# Mutations in a minibinder against an Acidithiobacillales globin

The binder covered a largely helical surface of a globin from Acidithiobacillales, where aromatic and aliphatic side chains were bordered by charged loops. The 82-residue minibinder lay against this surface with its first three helices. All structures and binding outcomes described here were computational predictions, and none was measured.

Target sequence: MEQVSPPKRRLEPLCEKITLPVIRAVVDDFYNRIQHHPTLAEPFSIVQDWELHKDRLVHYWWTVSGGLPYKDYRYALGDKHAPLGITHSLVDDWLALFHETMLDHMDADMARRWHGMAAGIGESLRLMFAPR

Starting binder sequence: SFFSYFSFLLGGKPSLEEAIAMFTEMLEKAEERKKEGESKKTLQRVYNNFLAQLRALERRSSIFQGNPKLDEITDRFEKVAQ

Predicted structure:
């Protein structure tokens, strides 16, 4: 069973092994690849402010991997709706592209650890939104 | 849309009320799947993700710390993953 959270974050959290600059490089590269991806580009085409979105995602991955917050990012949610169009194959494509991107910026062991966290998010998305 | 909800989960900081609502829905879906025979491995992965999300929110803002409703959700989610 994989742990989503590291047991002793203060001593050697994953964010300190990966580092913030590498997290940013992966997020930047990943979202550039998404824009040209045969199945992921269309669902992500609604993003209006990529730079703000990337900044929030860098901060998110930093904090979820054990980092202390360094910015108070806010966003307004409009009316909440269940997302439409999430499928198992879209989640699979997202996870695969993310993993490929991580491997271009870090060693395989660090990529596996970060990808494992992303896979937990993927399972939750399938549970919440993908057709049964 | 897919991206709006995905961005909420990964990049934004919800209000306390929004987080409680989202986590409650996750919990209720996981409880339903357990009754339908969903694998222990899948339910543990979902629980671990919920916990990682909650702990990240707690690092970002004290409003998520010590909340009795979030504690109740956590206790129920842990039981689902057993």
């Amino acid at each position: 069973m994989e742990q989503v959270s590291p047991p002793k974050r203060r001593l050697e959290p994953l964010c300190e092994k990966i580092t913030l600059p590498v997290i940013r490089a992966v997020v930047d590269d990943f979202y550039n690849r998404i824009q040209h991806h045969p199945t992921l580009a269309e669902p992500f085409s609604i993003v209006q402010d990529w730079e703000l979105h990337k900044d929030r995602l860098v901060h998110y991955w930093w904090t979820v991997s054990g980092g202390l917050p360094y910015k108070d990012y806010r966003y307004a949610l409009g009316d909440k709706h269940a997302p439409l169009g999430i499928t198992h194959s879209l989640v699979d494509d997202w996870l695969a592209l993310f993993h490929e991107t991580m491997l271009d910026h870090m060693d395989a062991d660090m990529a596996r650890r970060w990808h494992g966290m992303a896979a937990g998010i993927g399972e939750s998305l399938r549970l919440m939104f993908a057709p049964r | 849309s897919f991206f709006s909800y995905f961005s909420f989960l990964l990049g934004g900081k919800p209000s306390l009320e929004e987080a409680i609502a989202m986590f409650t829905e996750m919990l209720e879906k996981a409880e339903e799947r357990k009754k339908e025979g969903e694998s222990k491995k899948t339910l543990q992965r979902v629980y671990n993700n919920f916990l990682a999300q909650l702990r990240a929110l707690e690092r970002r803002s004290s409003i998520f710390q010590g909340n009795p409703k979030l504690d109740e959700i956590t206790d129920r989610f842990e039981k689902v993953a057993q």

Each mutant was compared with the parent sequence, meaning the best design up to that point. Globin residues are marked as the target's; all other residues, and all mutations, belong to the binder.

1. When G11V+N49Y was made, predicted binding to the target went down. On helix 3, N49 had rested against target G120 and I121 and hydrogen-bonded to target S124; tyrosine stayed in contact but lost the bond. On helix 1, V11 pressed against target R56 and L57, which glycine had only grazed. Either larger side chain may have fitted poorly, and the parent sequence was kept.

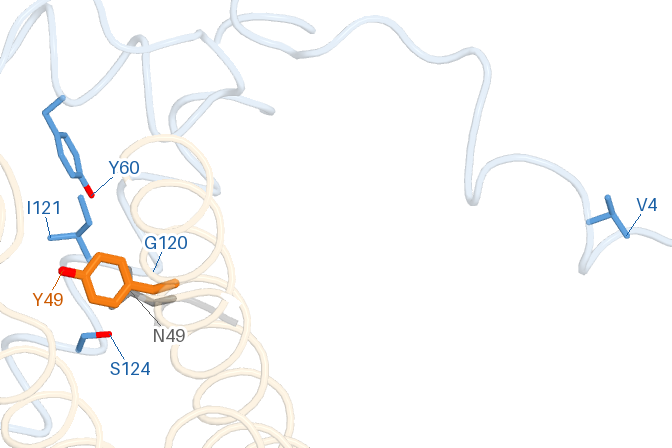
N49Y beside target G120, I121 and S124, with the old side chain in gray, the new one in orange and target residues in blue. Dashes in these pictures mark polar contacts in a single prediction; the description keeps to bonds found in a majority of the models.

2. The predicted affinity of F3L+K29D showed a large decline from the parent sequence. On helix 1, F3 had lain against target F44 and I46, whereas leucine found no stable partner. On helix 2, D29 retained lysine's contact with target M128 but not with target L127. Both shorter side chains probably buried less nonpolar surface, although their effects were not separated.

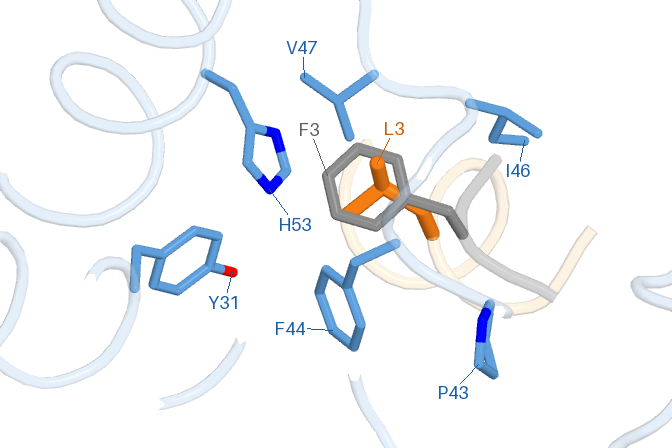
F3L with target P43, F44, I46 and V47.

3. Once S7Y+N49D was introduced, the modelled interaction remained about as strong, and the pair was not adopted. The binder shifted, and Y7 on helix 1 met target Y60, where serine had made only glancing contacts nearby. D49, similar in size to asparagine, preserved the hydrogen bond to target S124, which may explain why it was tolerated.

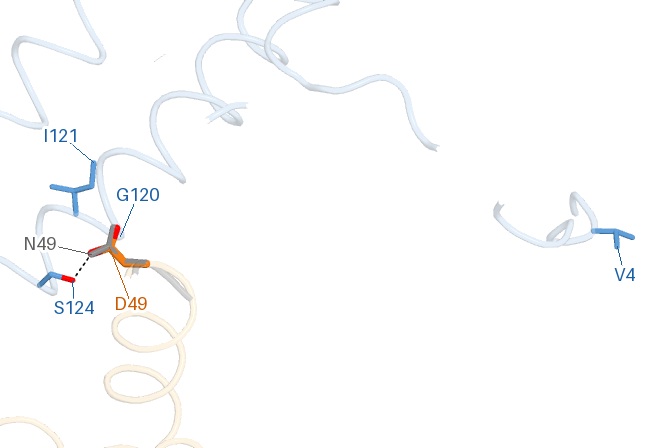
N49D next to target G120, I121 and S124.

4. With K13L+V46I, predicted binding went up, and this mutant became the parent sequence. Loop residue 13 gave up its salt bridge to target D72. On helix 3, I46 sat against target E123 and L127 as valine had, while nearby T42 gained contact with target E123. The extra carbon may have improved the fit, but the contacts did not clearly explain the gain.

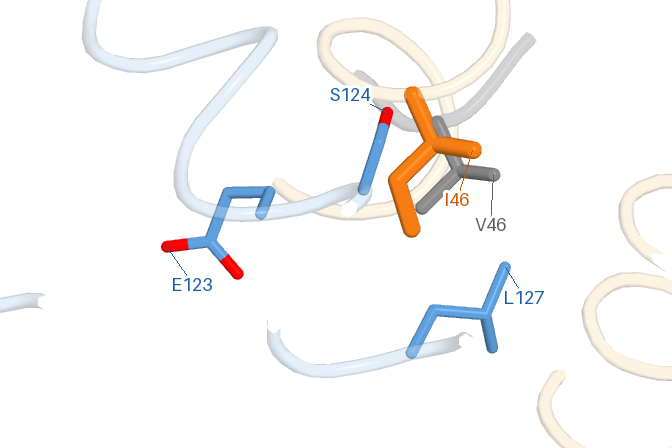
V46I alongside target E123, S124 and L127.

5. The computed affinity of Q53N+R55E showed no real departure from the parent sequence, which was retained. Both positions lay on helix 3. In a shifted pose, N53 still hydrogen-bonded to target Y60 but no longer rested against it, while E55 formed a salt bridge with target R9 in place of an unengaged arginine. A gain and a loss may have cancelled.

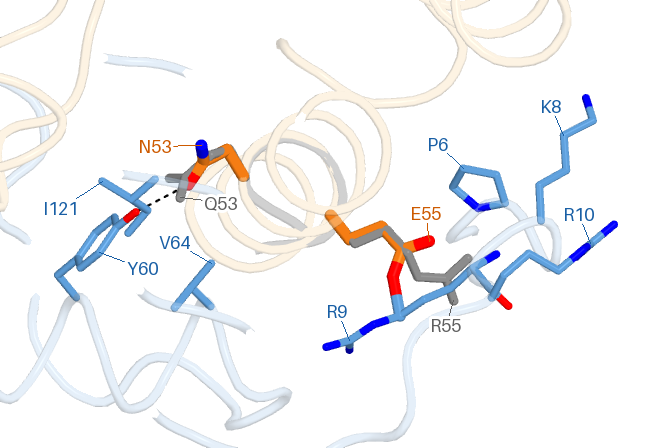
Q53N+R55E with target R9, R10, Y60 and V64.

6. Once S4N+D71L was introduced, the predicted interaction weakened. Position 4 on helix 1 only skimmed the target near its D79, and position 71 on helix 4 had no lasting target contact before or after. The contacts did not account for the decline.

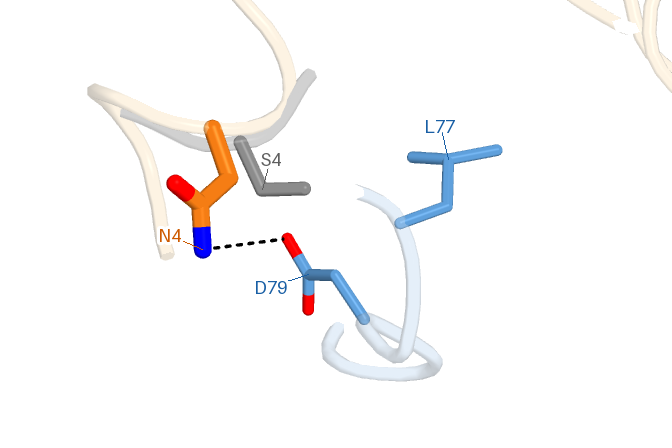
S4N near target L77 and D79.

7. When M26Q+R33E was made on helix 2, predicted binding fell sharply. Q26 still touched target M128, and E33 turned a like-charge pairing with target R132 into a salt bridge. Elsewhere, Q53 lost its hold on target Y60, although L13 gained backbone hydrogen bonds. That loss, or a polar amide against methionine, may have outweighed the apparently better charge pairing.

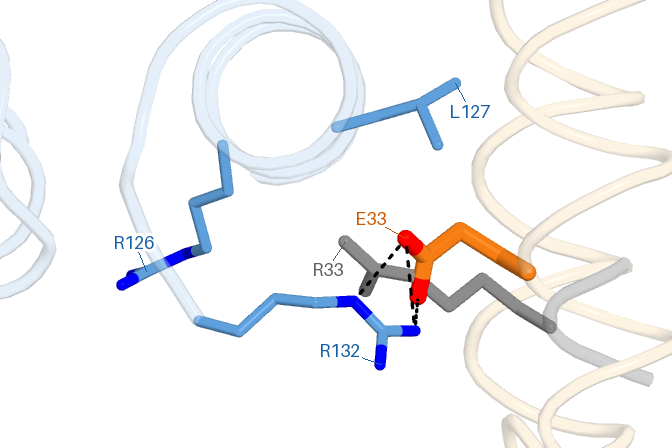
R33E with target R126, L127 and R132.

8. The expected affinity of A30V+R33H declined from that of the parent sequence. On helix 2, V30 merely brushed target L127, as alanine had. H33 stayed against that leucine and no longer placed a positive charge near target R132, while Q53 ceased to lie against target Y60. Again, removing the apparent repulsion brought no net benefit, though position 33 was never changed alone.

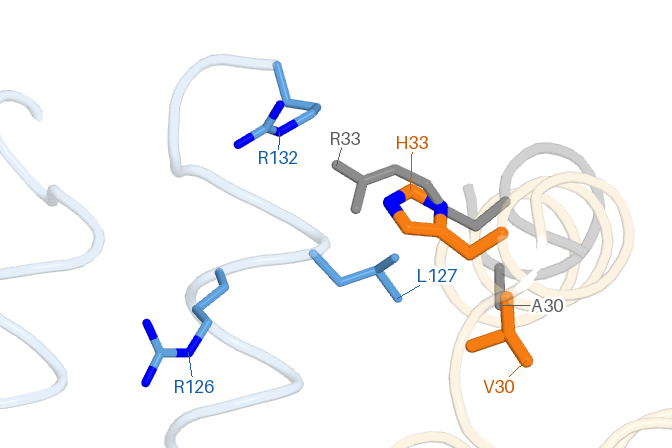
A30V+R33H near target R126, L127 and R132.

9. Once R55Q was introduced, the modelled interaction strengthened, and the mutation was carried forward. Arginine had lacked a stable partner, whereas glutamine hydrogen-bonded to the backbone of target R9 and L11 and lay along target R10. Neighbouring N48 and L51 also gained contacts with this loop. A neutral amide, able to donate and accept hydrogen bonds, probably suited the basic segment better than another positive charge.

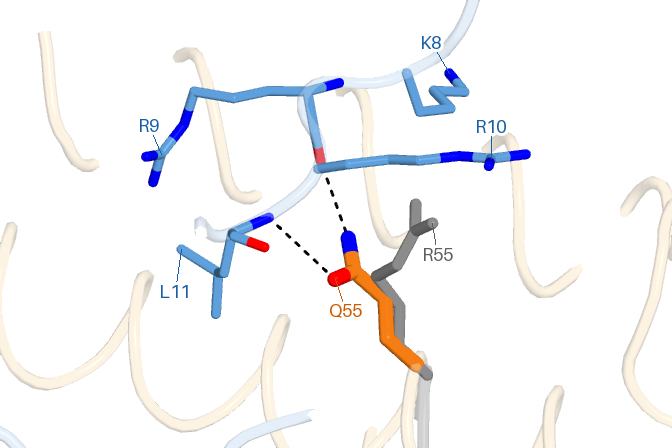
R55Q beside target K8, R9, R10 and L11.

10. With the reversion L13K, predicted binding stayed about level, so the parent sequence kept leucine. Lysine restored the salt bridge to target D72, while Q55 lost its hydrogen bond to target L11. Exposed ion pairs often contribute little because water competes for both charges, which may have applied here.

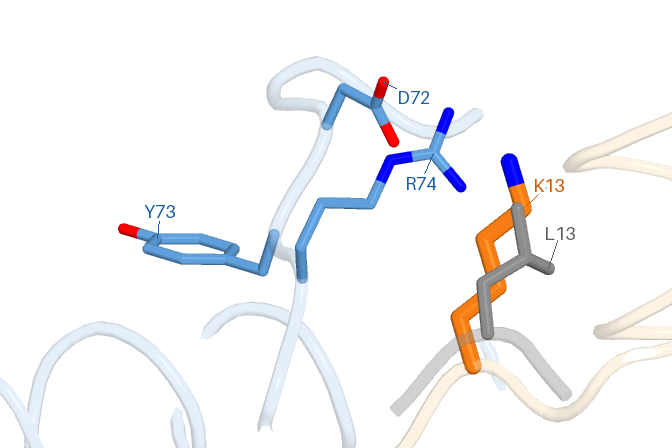
L13K with target D72, Y73 and R74.

11. The predicted affinity of M26L was essentially that of the parent sequence, and methionine was kept. Leucine maintained the contact with target M128 and also reached target S124, while R45 lost contact with target E123. A nonpolar side chain of similar size appeared to be an adequate substitute.

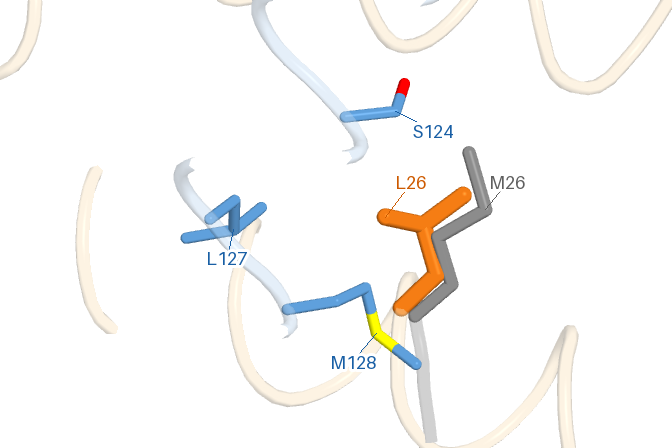
M26L near target S124, L127 and M128.

12. Once the reversion I46V was introduced, the computed interaction persisted almost unaltered, and isoleucine remained in the parent sequence. Valine touched target E123 but no longer reached target L127. Neither half of mutant 4 therefore proved necessary when reversed alone in this background, leaving that earlier gain unassigned.

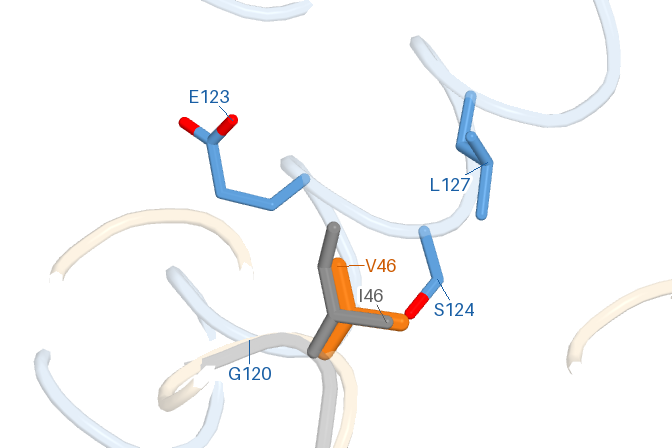
I46V with target G120, E123, S124 and L127.

13. When S4E+M22F was made, predicted binding hardly moved, and neither mutation was kept. E4 only grazed target I46. On helix 2, F22 settled against target M128, which methionine had scarcely reached. The added aromatic contact brought no evident advantage in this pairing.

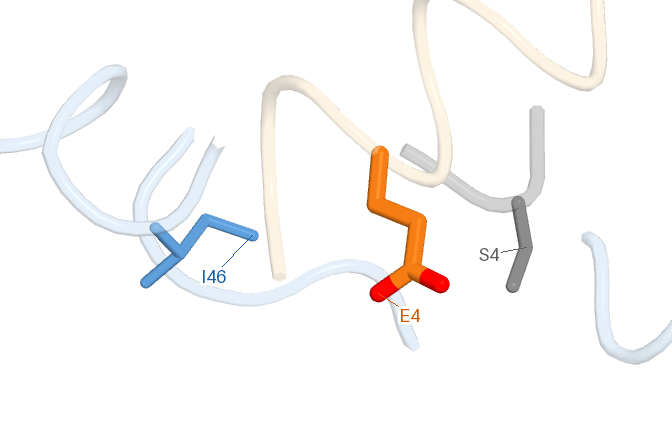
S4E near target I46, with the old binder superimposed on the new pose.

14. The modelled affinity of M26F+L51V fell far below that of the parent sequence. F26 spread across target S124, L127 and M128. On helix 3, the shorter V51 lost leucine's contacts with target R9 and L11, and the hydrogen bonds from N48 to target R9 and from R60 to target Y73 disappeared. A loosened grip on the basic loop, crowding by the phenyl ring, or both could have been responsible.

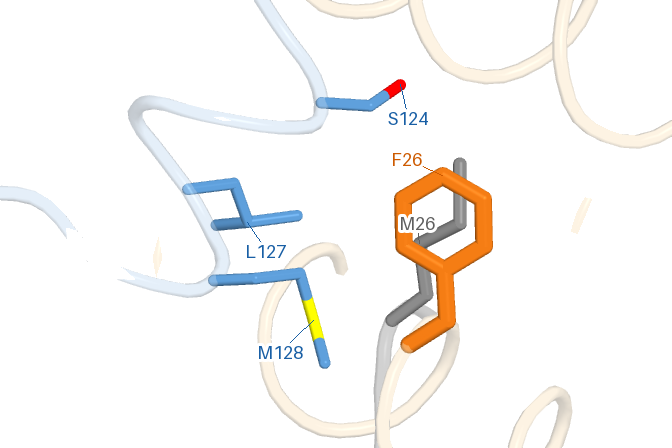
M26F beside target S124, L127 and M128.

15. Once L13M was introduced, the predicted interaction was about as strong as before, and the parent sequence stood. Methionine, like leucine, made only marginal contact near target Y75, and Q55 lost its bond to target L11. Together with mutant 10, this suggested a permissive loop position.

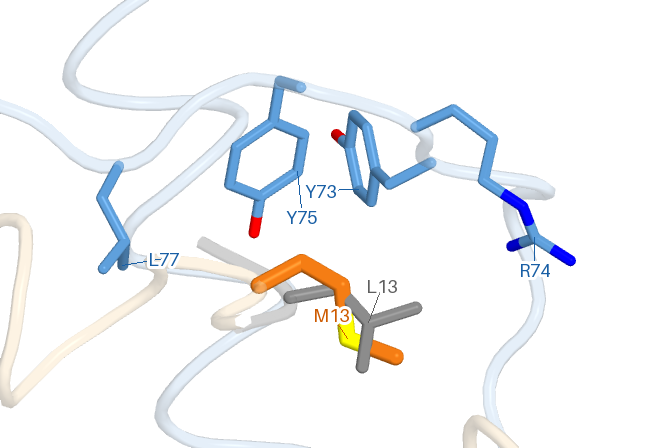
L13M with target Y73, R74, Y75 and L77.

16. With L13K+Q53H, predicted binding rose, and both mutations entered the parent sequence. K13 regained its salt bridge to target D72, though close to the like charge of target R74. H53 kept glutamine's hydrogen bond and contact with target Y60 and additionally reached target V64 and I121. The binder shifted, bringing F2 against target L90 and V91, and F3 against target L57. Because L13K alone had been neutral on the same parent sequence, histidine was the likely source of the gain, perhaps by combining a polar bond with a flat ring for packing.

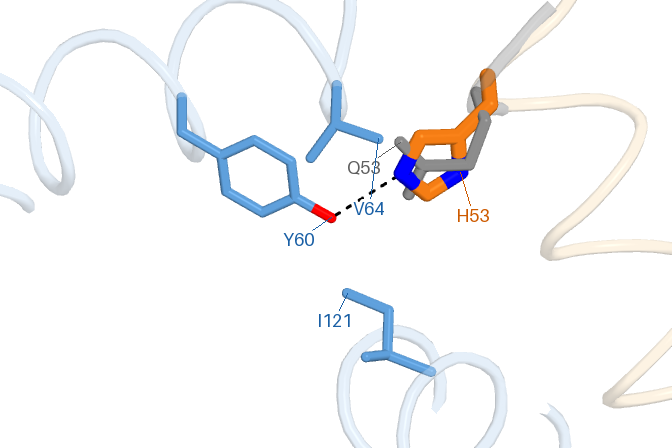
Q53H among target Y60, V64 and I121.

17. The expected affinity of G11L+R59Q did not depart appreciably from the parent sequence, which was retained. L11 exchanged glycine's backbone hydrogen bond to target Y75 for contacts with target R56 and Y60. On helix 3, Q59 kept arginine's bond to the backbone of target G66 but lost the one to target T63. New contacts, including a restored bond from Q55 to target R9, may have offset these losses.

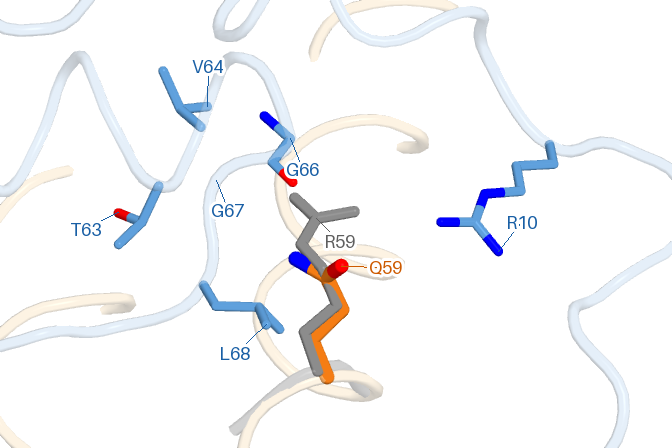
R59Q with target T63, G66, G67 and L68.

The best design was mutant 16, which differed from the start by V46I+Q53H+R55Q, position 13 having returned to lysine. It was predicted to bind far better than the starting binder, and its interface was modelled with confidence.

Final binder sequence: SFFSYFSFLLGGKPSLEEAIAMFTEMLEKAEERKKEGESKKTLQRIYNNFLAHLQALERRSSIFQGNPKLDEITDRFEKVAQ

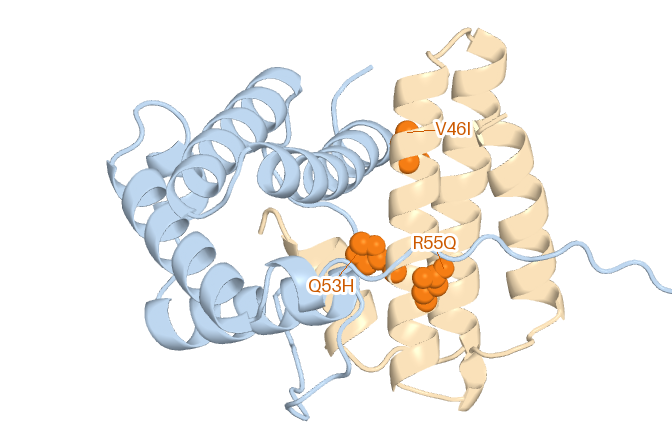
The final complex, with the target in pale blue, the binder in pale orange and the side chains that differ from the start as orange spheres.

Overall, the predictions favored an aromatic, nonpolar face at the binder's N-terminal end. F2, F3, F6 and L10 covered a patch that included target F44, L57, Y60, W94 and L125. Along the target helix bearing E123, L127 and M128, the favored designs carried methionine or leucine at 26, long side chains at K29 and R33, and isoleucine or valine at 46.

On helix 3, the clearest predicted preferences were glutamine at 55, bonding to the backbone of the target's basic loop, and histidine at 53, bonding to target Y60 while touching its nonpolar neighbours. The better designs also kept leucine at 51 and a compact hydrogen-bonding residue at 49, facing target S124. Position 13 tolerated lysine, leucine or methionine.

The predictions disfavored mutants that shortened F3, K29 or L51, placed glutamine or phenylalanine at 26, replaced R33, or put tyrosine at 49. Each of these mutations came with a second one, so the individual cautions remain tentative. An added salt bridge was not by itself enough to improve predicted binding.